The target is a bacterial transcriptional regulator of the LuxR family.

Target sequence: MDAKQALSNANAASTLKDVIQAISYSLKLHGICGFWFQGVPHCAYENYHFPKDTNLFSPTALRKPIASIASSPVVAELQRFYLNQVAANDFNFGFSLDTSKSYMYRFTSEKNDKTSLLFSKHNIQSVLSWPISCHTNRHWAGRFILLSHLSDSEIALEGLADTLKEAQNKLFECNKQLFNPFLQSSLLKDNARDILLMVANGLQNDEISTQLPISVRGVEYHMEAMRKKFGATNRANLIHLAHQYELI

Starting binder sequence: MLELIVSGDDYAIKVYLNEDGNLVIEFYDNPDDEEPDVYFMLNLEALNRSRLAERILEVARSLVDFDDADEFKKLTDDVKEFVEDLEEFLEELD

Predicted structure:
């Protein structure tokens, strides 16, 4: 039974726990011993019109993922140490931010290669960064970081992309918005998402103010702030962009 | 340390703040197990903290099918209390 089919055959109750167990089993068939997963901005960060928050998704900020899930406590500890202590000076991290393609980490034989030393302490010989395109996600992608005890040449890469696509689909069937970096970040303040939803449903500002503990002027303030953040030209354009970022 | 543990007959959920400021949500398919089956992490520095209780409950609903409204209400109340305690703890570290 190949890894993709094993994952597809895991049709039992679709709790996040069941999904992670199925993903782990399927990835073991490719020689992957552990992983973590997160949502990341799709493409270059300078293309986003977030004036005071332009660093929210910078390379420095992305060393502190907003929400992530790990295949085990050991993997979570490794992720934490890598991101806190190593990634700032690791060129592999920079290359892994490119969401257009997968990336195999490169380890040097230099004595002070902190990345190589860290992963070798955990018997990890290969690390892959694998963003997964989702045709409905215009501005963010799920990204797997895959860990293997096998060398680069020994990993079973055939079918891995398809396995990871199915894995992401299963995670998103559980709760896609848990992984949406734009929704989960501090990009949207307080009632902003609720206001966006109400406007999208055709409510006027005074109707919105009767349903939220804010004044009509407060609604106007939030709408103007969001228009500036997303570079929206008008109210309708703001709602269009909100849908494209999957905020609503 | 500051933590929340909620147990049912066939599961446990543990929520705590780790030393790096990440809020960790662990799920145990068997309350007697030493290792969790799911390990989910939230970075308090990067996320919108005004909705923290909502985030925790979102994760919990993804982990457990709550057929009993009273069970979910109890979890909701426990999470809100934990978040209030957490916010007080974080302000004292200022």
């Amino acid at each position: 039974m190949d890894a993709k089919q094993a994952l597809s055959n895991a049709n039992a109750a679709s709790t996040l726990k069941d999904v992670i167990q199925a993903i782990s089993y399927s990835l073991k068939l490719h020689g992957i011993c552990g992983f973590w997963f997160q949502g990341v901005p799709h493409c270059a960060y300078e293309n986003y019109h977030f004036p005071k928050d332009t660093n929210l998704f910078s390379p420095t900020a992305l060393r502190k993922p907003i929400a992530s899930i790990a295949s085990s406590p050991v993997v979570a500890e490794l992720q934490r140490f890598y991101l806190n202590q190593v990634a700032a000076n690791d060129f592999n991290f920079g290359f892994s931010l490119d969401t257009s393609k997968s990336y195999m980490y490169r380890f040097t034989s230099e004595k002070n290669d902190k990345t190589s030393l860290l992963f070798s302490k955990h018997n990890i010989q290969s690390v892959l960064s694998w963003p997964i395109s989702c045709h409905t996600n215009r501005h963010w992608a799920g990204r797997f970081i895959l860990l293997s005890h096998l060398s680069d040449s020994e990993i079973a890469l055939e079918g891995l992309a398809d396995t990871l696509k199915e894995a992401q689909n299963k995670l998103f069937e559980c709760n896609k918005q848990l992984f949406n970096p734009f929704l989960q970040s501090s990009l949207l303040k307080d009632n902003a998402r609720d206001i966006l939803l109400m406007v999208a449903n055709g409510l006027q500002n005074d109707e919105i103010s009767t349903q939220l503990p804010i004044s009509v002027r407060g609604v106007e303030y939030h709408m103007e702030a969001m228009r500036k953040k997303f570079g929206a030209t008008n109210r309708a354009n703001l709602i269009h962009l909100a849908h494209q970022y999957e905020l609503i | 340390m500051l933590e929340l543990i909620v147990s049912g007959d066939d599961y446990a959920i543990k929520v705590y703040l780790n030393e790096d400021g990440n809020l960790v949500i662990e799920f145990y398919d068997n309350p007697d197990d030493e290792e969790p089956d799911v390990y989910f992490m939230l970075n308090l520095e990067a996320l919108n903290r005004s909705r923290l209780a909502e985030r925790i409950l979102e994760v919990a609903r993804s982990l457990v099918d709550f057929d009993d409204a009273d069970e979910f209400k109890k979890l909701t109340d426990d999470v809100k209390e934990f978040v209030e305690d957490l916010e007080e703890f974080l302000e004292e570290l200022d």

All structures and outcomes here are model predictions rather than measurements, and real binding may differ.

What does L42K do to a binder strand, where Leu42 rests against the target's Ala67? Predicted affinity falls, and the mutation is dropped. Lys42 hydrogen-bonds to the target's Gln184, but the binder's Asn43 loses its hold on the target's Ile66. A long, charged side chain probably suits this nonpolar spot poorly and disturbs the strand pairing.

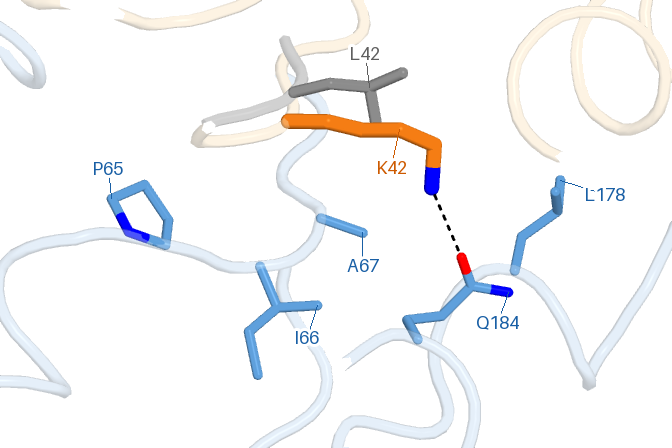
L42K near the target's Ile66, Ala67 and Gln184, with the old side chain gray, the new one orange and target residues blue. Here and below, any dashes link polar atoms that lie close in one sampled model; the description keeps to bonds found in a majority of the models.

How does M41I fare, given that the binder's Met41 pairs backbone to backbone with the target's Ser68? It ranks about the same and is not kept. Ile41 makes the same hydrogen bond, which does not require a particular side chain.

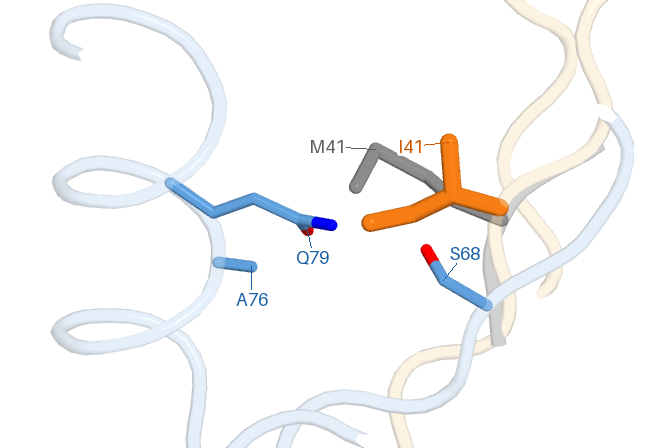
M41I beside the target's Ser68, Ala76 and Gln79.

What happens when Y39D, A46V and N48G come together? The binder's Tyr39 pairs with the target's Ala70 and lies against Pro73 and Ala76. In the binder's loop, Ala46 contacts the target's Ile66 and Ser186, while Asn48 bonds to the target backbone at Gln184 and Leu188. The variant is far less likely to bind, by the model, and is discarded. It has no reliable placement on the target, and the blame cannot be assigned to one mutation.

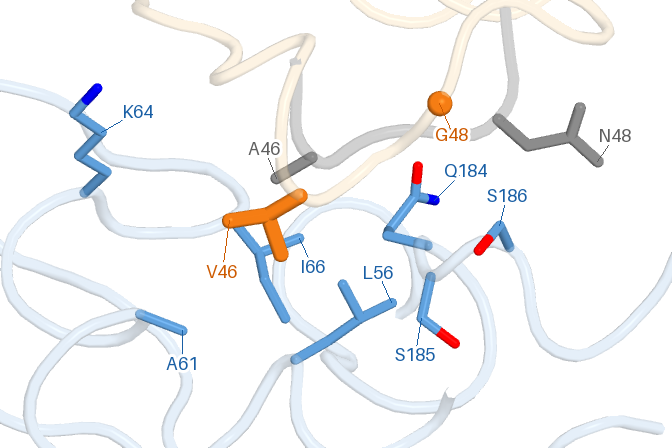
A46V and N48G near the target's Ile66, Gln184 and Ser186.

What if L42P puts proline where the binder's Leu42 meets the target's Ala67? This is a poorer predicted binder, so leucine stays. Pro42 only grazes the target's Pro65. The binder's Met41 loses its bond to the target's Ser68, and its Phe40 loses contact with the target's Ala67 and Phe179. Proline's constrained backbone probably distorts the strand.

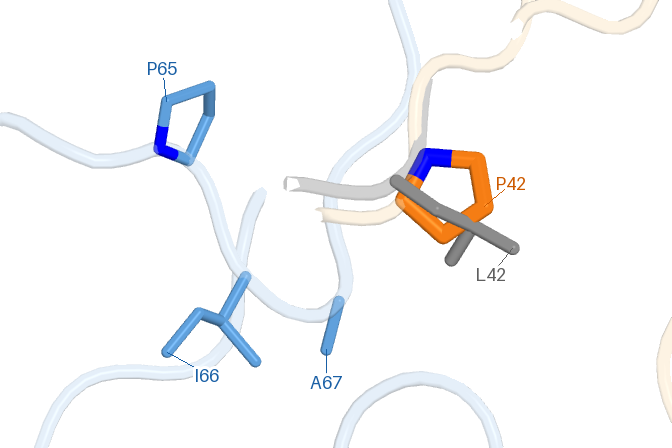
L42P beside the target's Pro65, Ile66 and Ala67.

What comes of N18D, on another binder strand where Asn18 just brushes the target's Arg80? Predicted affinity holds level, and the parent sequence stands. Asp18 forms a salt bridge with that arginine, but the cost of shedding water may offset the attraction.

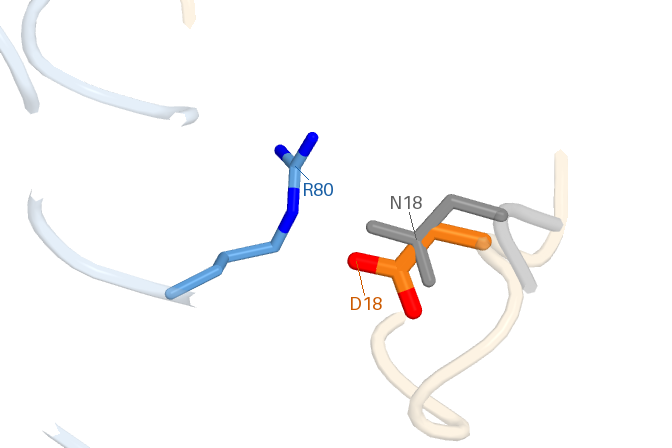
N18D beside the target's Arg80.

How does N48F affect the binder loop, where Asn48 bonds to the target's Gln184 and Leu188 and lies against Ser186? Predicted affinity falls sharply, and the mutation is rejected. The model finds no dependable arrangement for the complex. Phenylalanine's ring is bulky and lacks asparagine's hydrogen-bonding amide, so it probably suits this polar site badly.

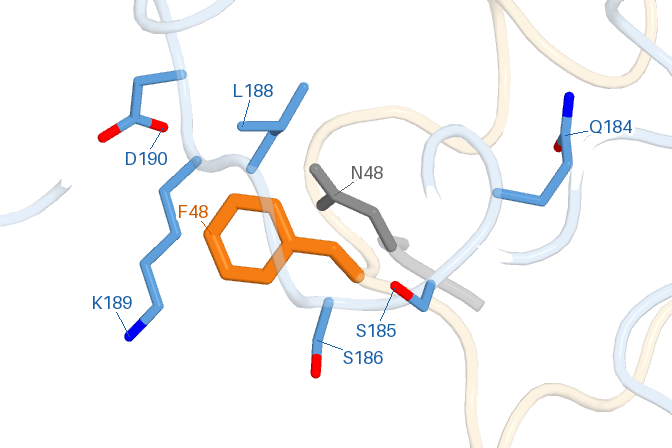
N48F near the target's Gln184, Ser186 and Leu188.

What follows from Y39R, F40N and N48K? The binder's Tyr39 covers the target's Pro73 and Ala76, and its Asn48 holds the target loop around Ser186. The binder's Phe40 nestles against the target's Ala67, Ile69 and Phe179. The combination ranks far lower and is set aside. With no trustworthy pose, the cause is uncertain, though losing two aromatic rings and the loop's amide could each contribute.

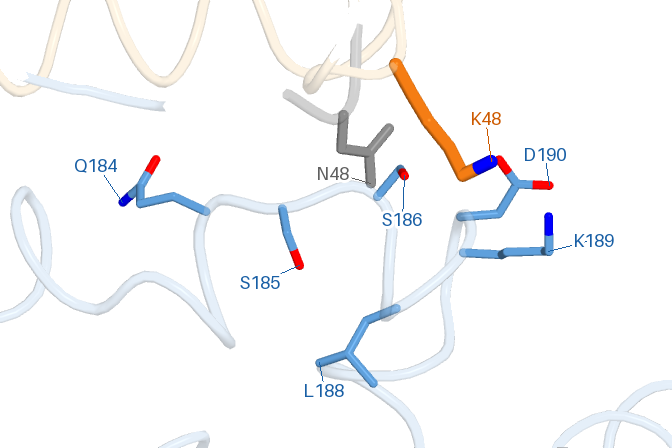
N48K, with the variant overlaid on the earlier design's pose, near the target's Gln184, Ser186 and Leu188.

What about N43V, L47H and S62I together? The binder's Asn43 bonds to the target backbone at Lys64 and Ile66, and its Leu47 skims the target's Ile66 and Gln184 through Ser186. Ser62, in a binder helix, bonds to and rests on the target's Leu16. The result is a much poorer predicted binder, and the parent sequence remains. The model cannot place it with confidence. A lost amide at 43 or crowding at 62 is plausible, but neither is tested alone.

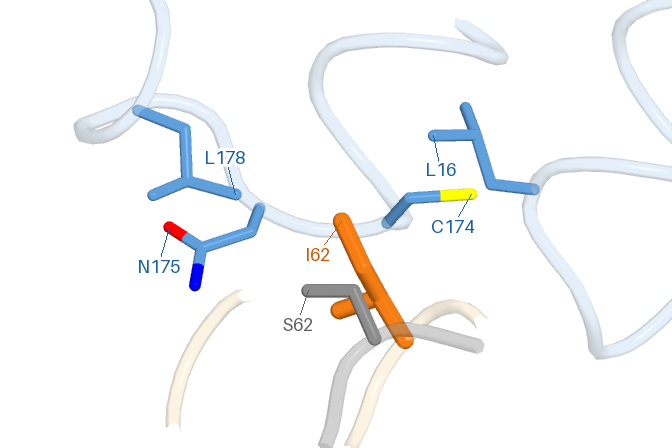
S62I near the target's Leu16, Asn175 and Leu178.

What does N18Q do, lengthening the binder's Asn18 at the fringe of the target's Arg80? Predicted affinity rises, and this becomes the parent sequence. Gln18 still makes only glancing contact, while the binder's Met41 now settles against the target's Ala76. The contacts do not clearly explain the gain.

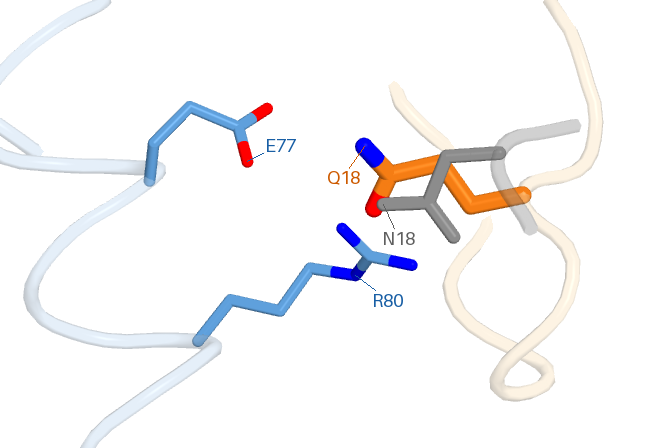
N18Q beside the target's Glu77 and Arg80.

How does M41E fare, now that the binder's Met41 touches the target's Ala76 as well as pairing with Ser68? It is computed to be unfavorable and is not carried forward. Glu41 keeps the backbone bond and gains a salt bridge to the target's Arg80, but leaves Ala76. Since isoleucine is tolerated here, the position seems to prefer a nonpolar side chain.

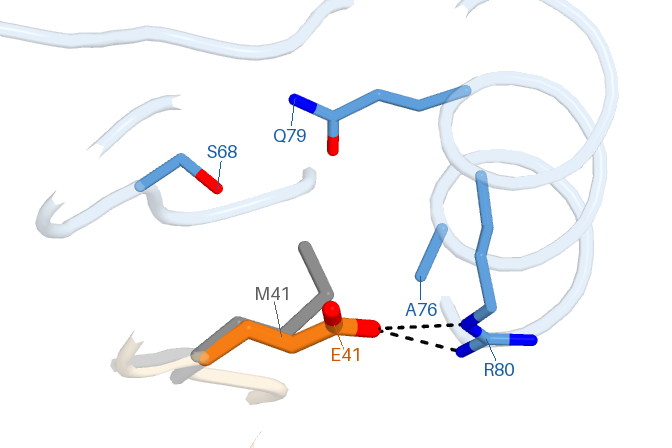
M41E among the target's Ser68, Ala76 and Arg80.

What is the effect of Y39I, L47H and S50K? The binder's Tyr39 lies on the target's Pro73 and Ala76, its Leu47 skims the target's Ile66 and Gln184, and its Ser50 hydrogen-bonds to the target's Asp190. The variant ranks lower and is dropped. Ile39 retains the strand contacts and His47 bonds to the target's Gln184, but Lys50 hardly reaches the aspartate. The binder's Asn43 and Asn48 lose backbone bonds to the target's Ile66 and Gln184, respectively. A loosened loop may be responsible, though no mutation is isolated.

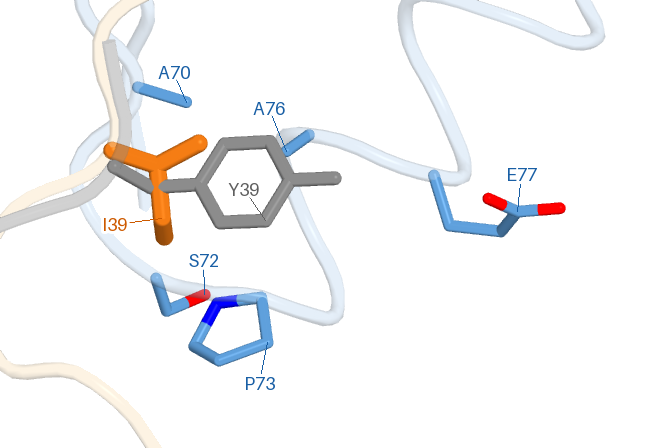
Y39I beside the target's Ala70, Pro73 and Ala76.

What does R55L do in the binder helix, where Arg55 leans on and hydrogen-bonds to the target's Gln184? The design is more likely to bind, by the model, and becomes the parent sequence. Leu55 only lightly touches the target's Leu178 and Gln184, so added packing hardly explains it. Removing a positive charge near the target's Arg193 may help.

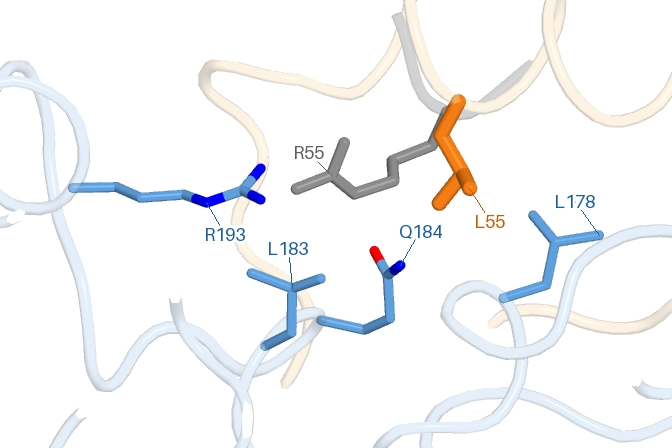
R55L near the target's Leu178, Gln184 and Arg193.

Does L63M matter, where the binder's Leu63 rests on the target's Leu16? Predicted affinity is essentially unchanged, and leucine stays. Met63 makes the same contact, suggesting that either nonpolar side chain serves.

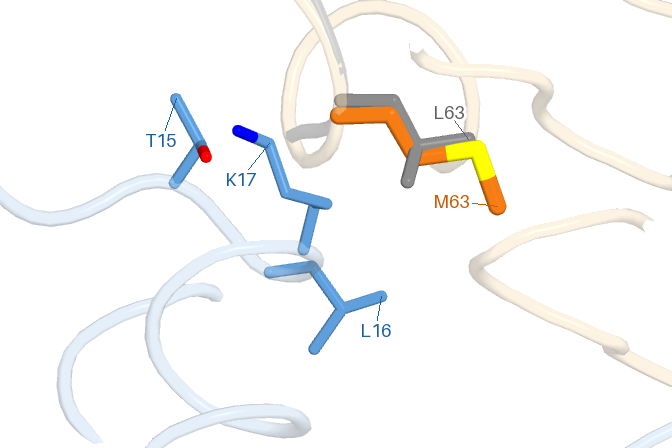
L63M beside the target's Leu16 and Lys17.

What do L47V, S62A and L63Y do together? The binder's Leu47 now lies against the target's Ile66 and Gln184, while its Ser62 and Leu63 both meet the target's Leu16. The combination is a better predicted binder and is kept. Val47 retains the isoleucine contact, Ala62 preserves serine's contacts, and Tyr63 reaches the target's Lys17 as well as Leu16. The binder's Phe27 loses contact with that lysine, and its Asp29 trades a salt bridge there for a hydrogen bond to the target's Gln21. Broader nonpolar coverage may help, but no single mutation can take the credit.

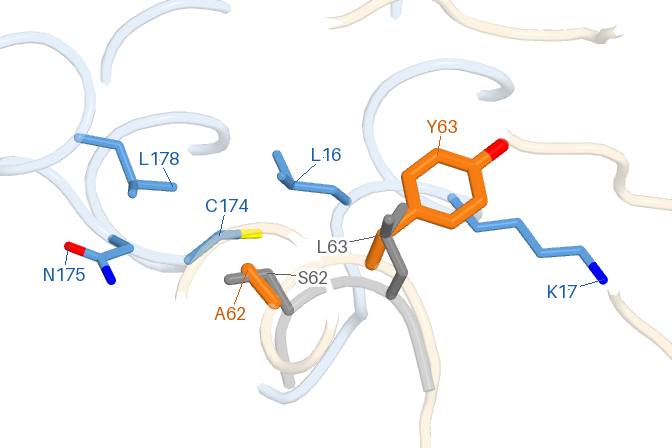
S62A and L63Y near the target's Leu16, Lys17 and Leu178.

The best design overall carries N18Q, L47V, R55L, S62A and L63Y. It ranks far higher than the start, with a confidently predicted interface.

Final binder sequence: MLELIVSGDDYAIKVYLQEDGNLVIEFYDNPDDEEPDVYFMLNLEAVNRSRLAELILEVARAYVDFDDADEFKKLTDDVKEFVEDLEEFLEELD

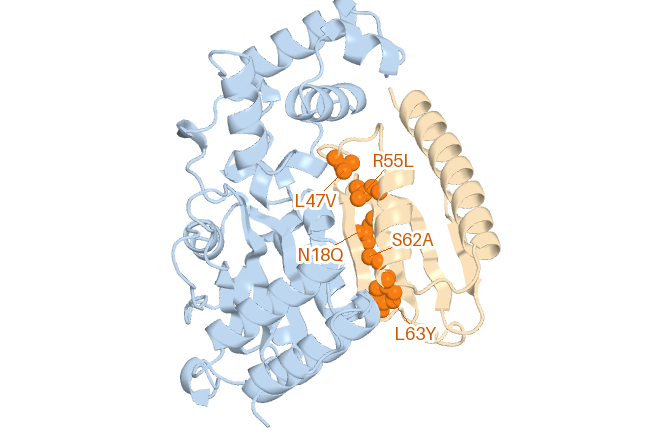
The final complex, with the target pale blue, the binder pale orange and side chains that differ from the start as orange spheres.

For this target, the predictions favor a binder strand at positions 39 to 43 paired with the target backbone from Ile66 to Ala70. The best design has aromatic rings at 39 and 40 and an amide at 43, although these are only varied in combinations. Nonpolar side chains are preferred at 41 and 42. In the binder loop, Asn48 appears important for holding the target backbone at Gln184 and Leu188.

Along the binder helix, the predictions favor leucine over arginine at 55. Alanine at 62 and tyrosine at 63, against the target's Leu16, are favored as a set with Val47. Glutamine is preferred at binder position 18.

The model argues against glutamate at 41, lysine or proline at 42, and a bulky ring at 48. Neither added salt bridge to the target's Arg80 raises predicted affinity, so preserving the strand pairing and its nonpolar packing appears to matter more than adding charge pairs.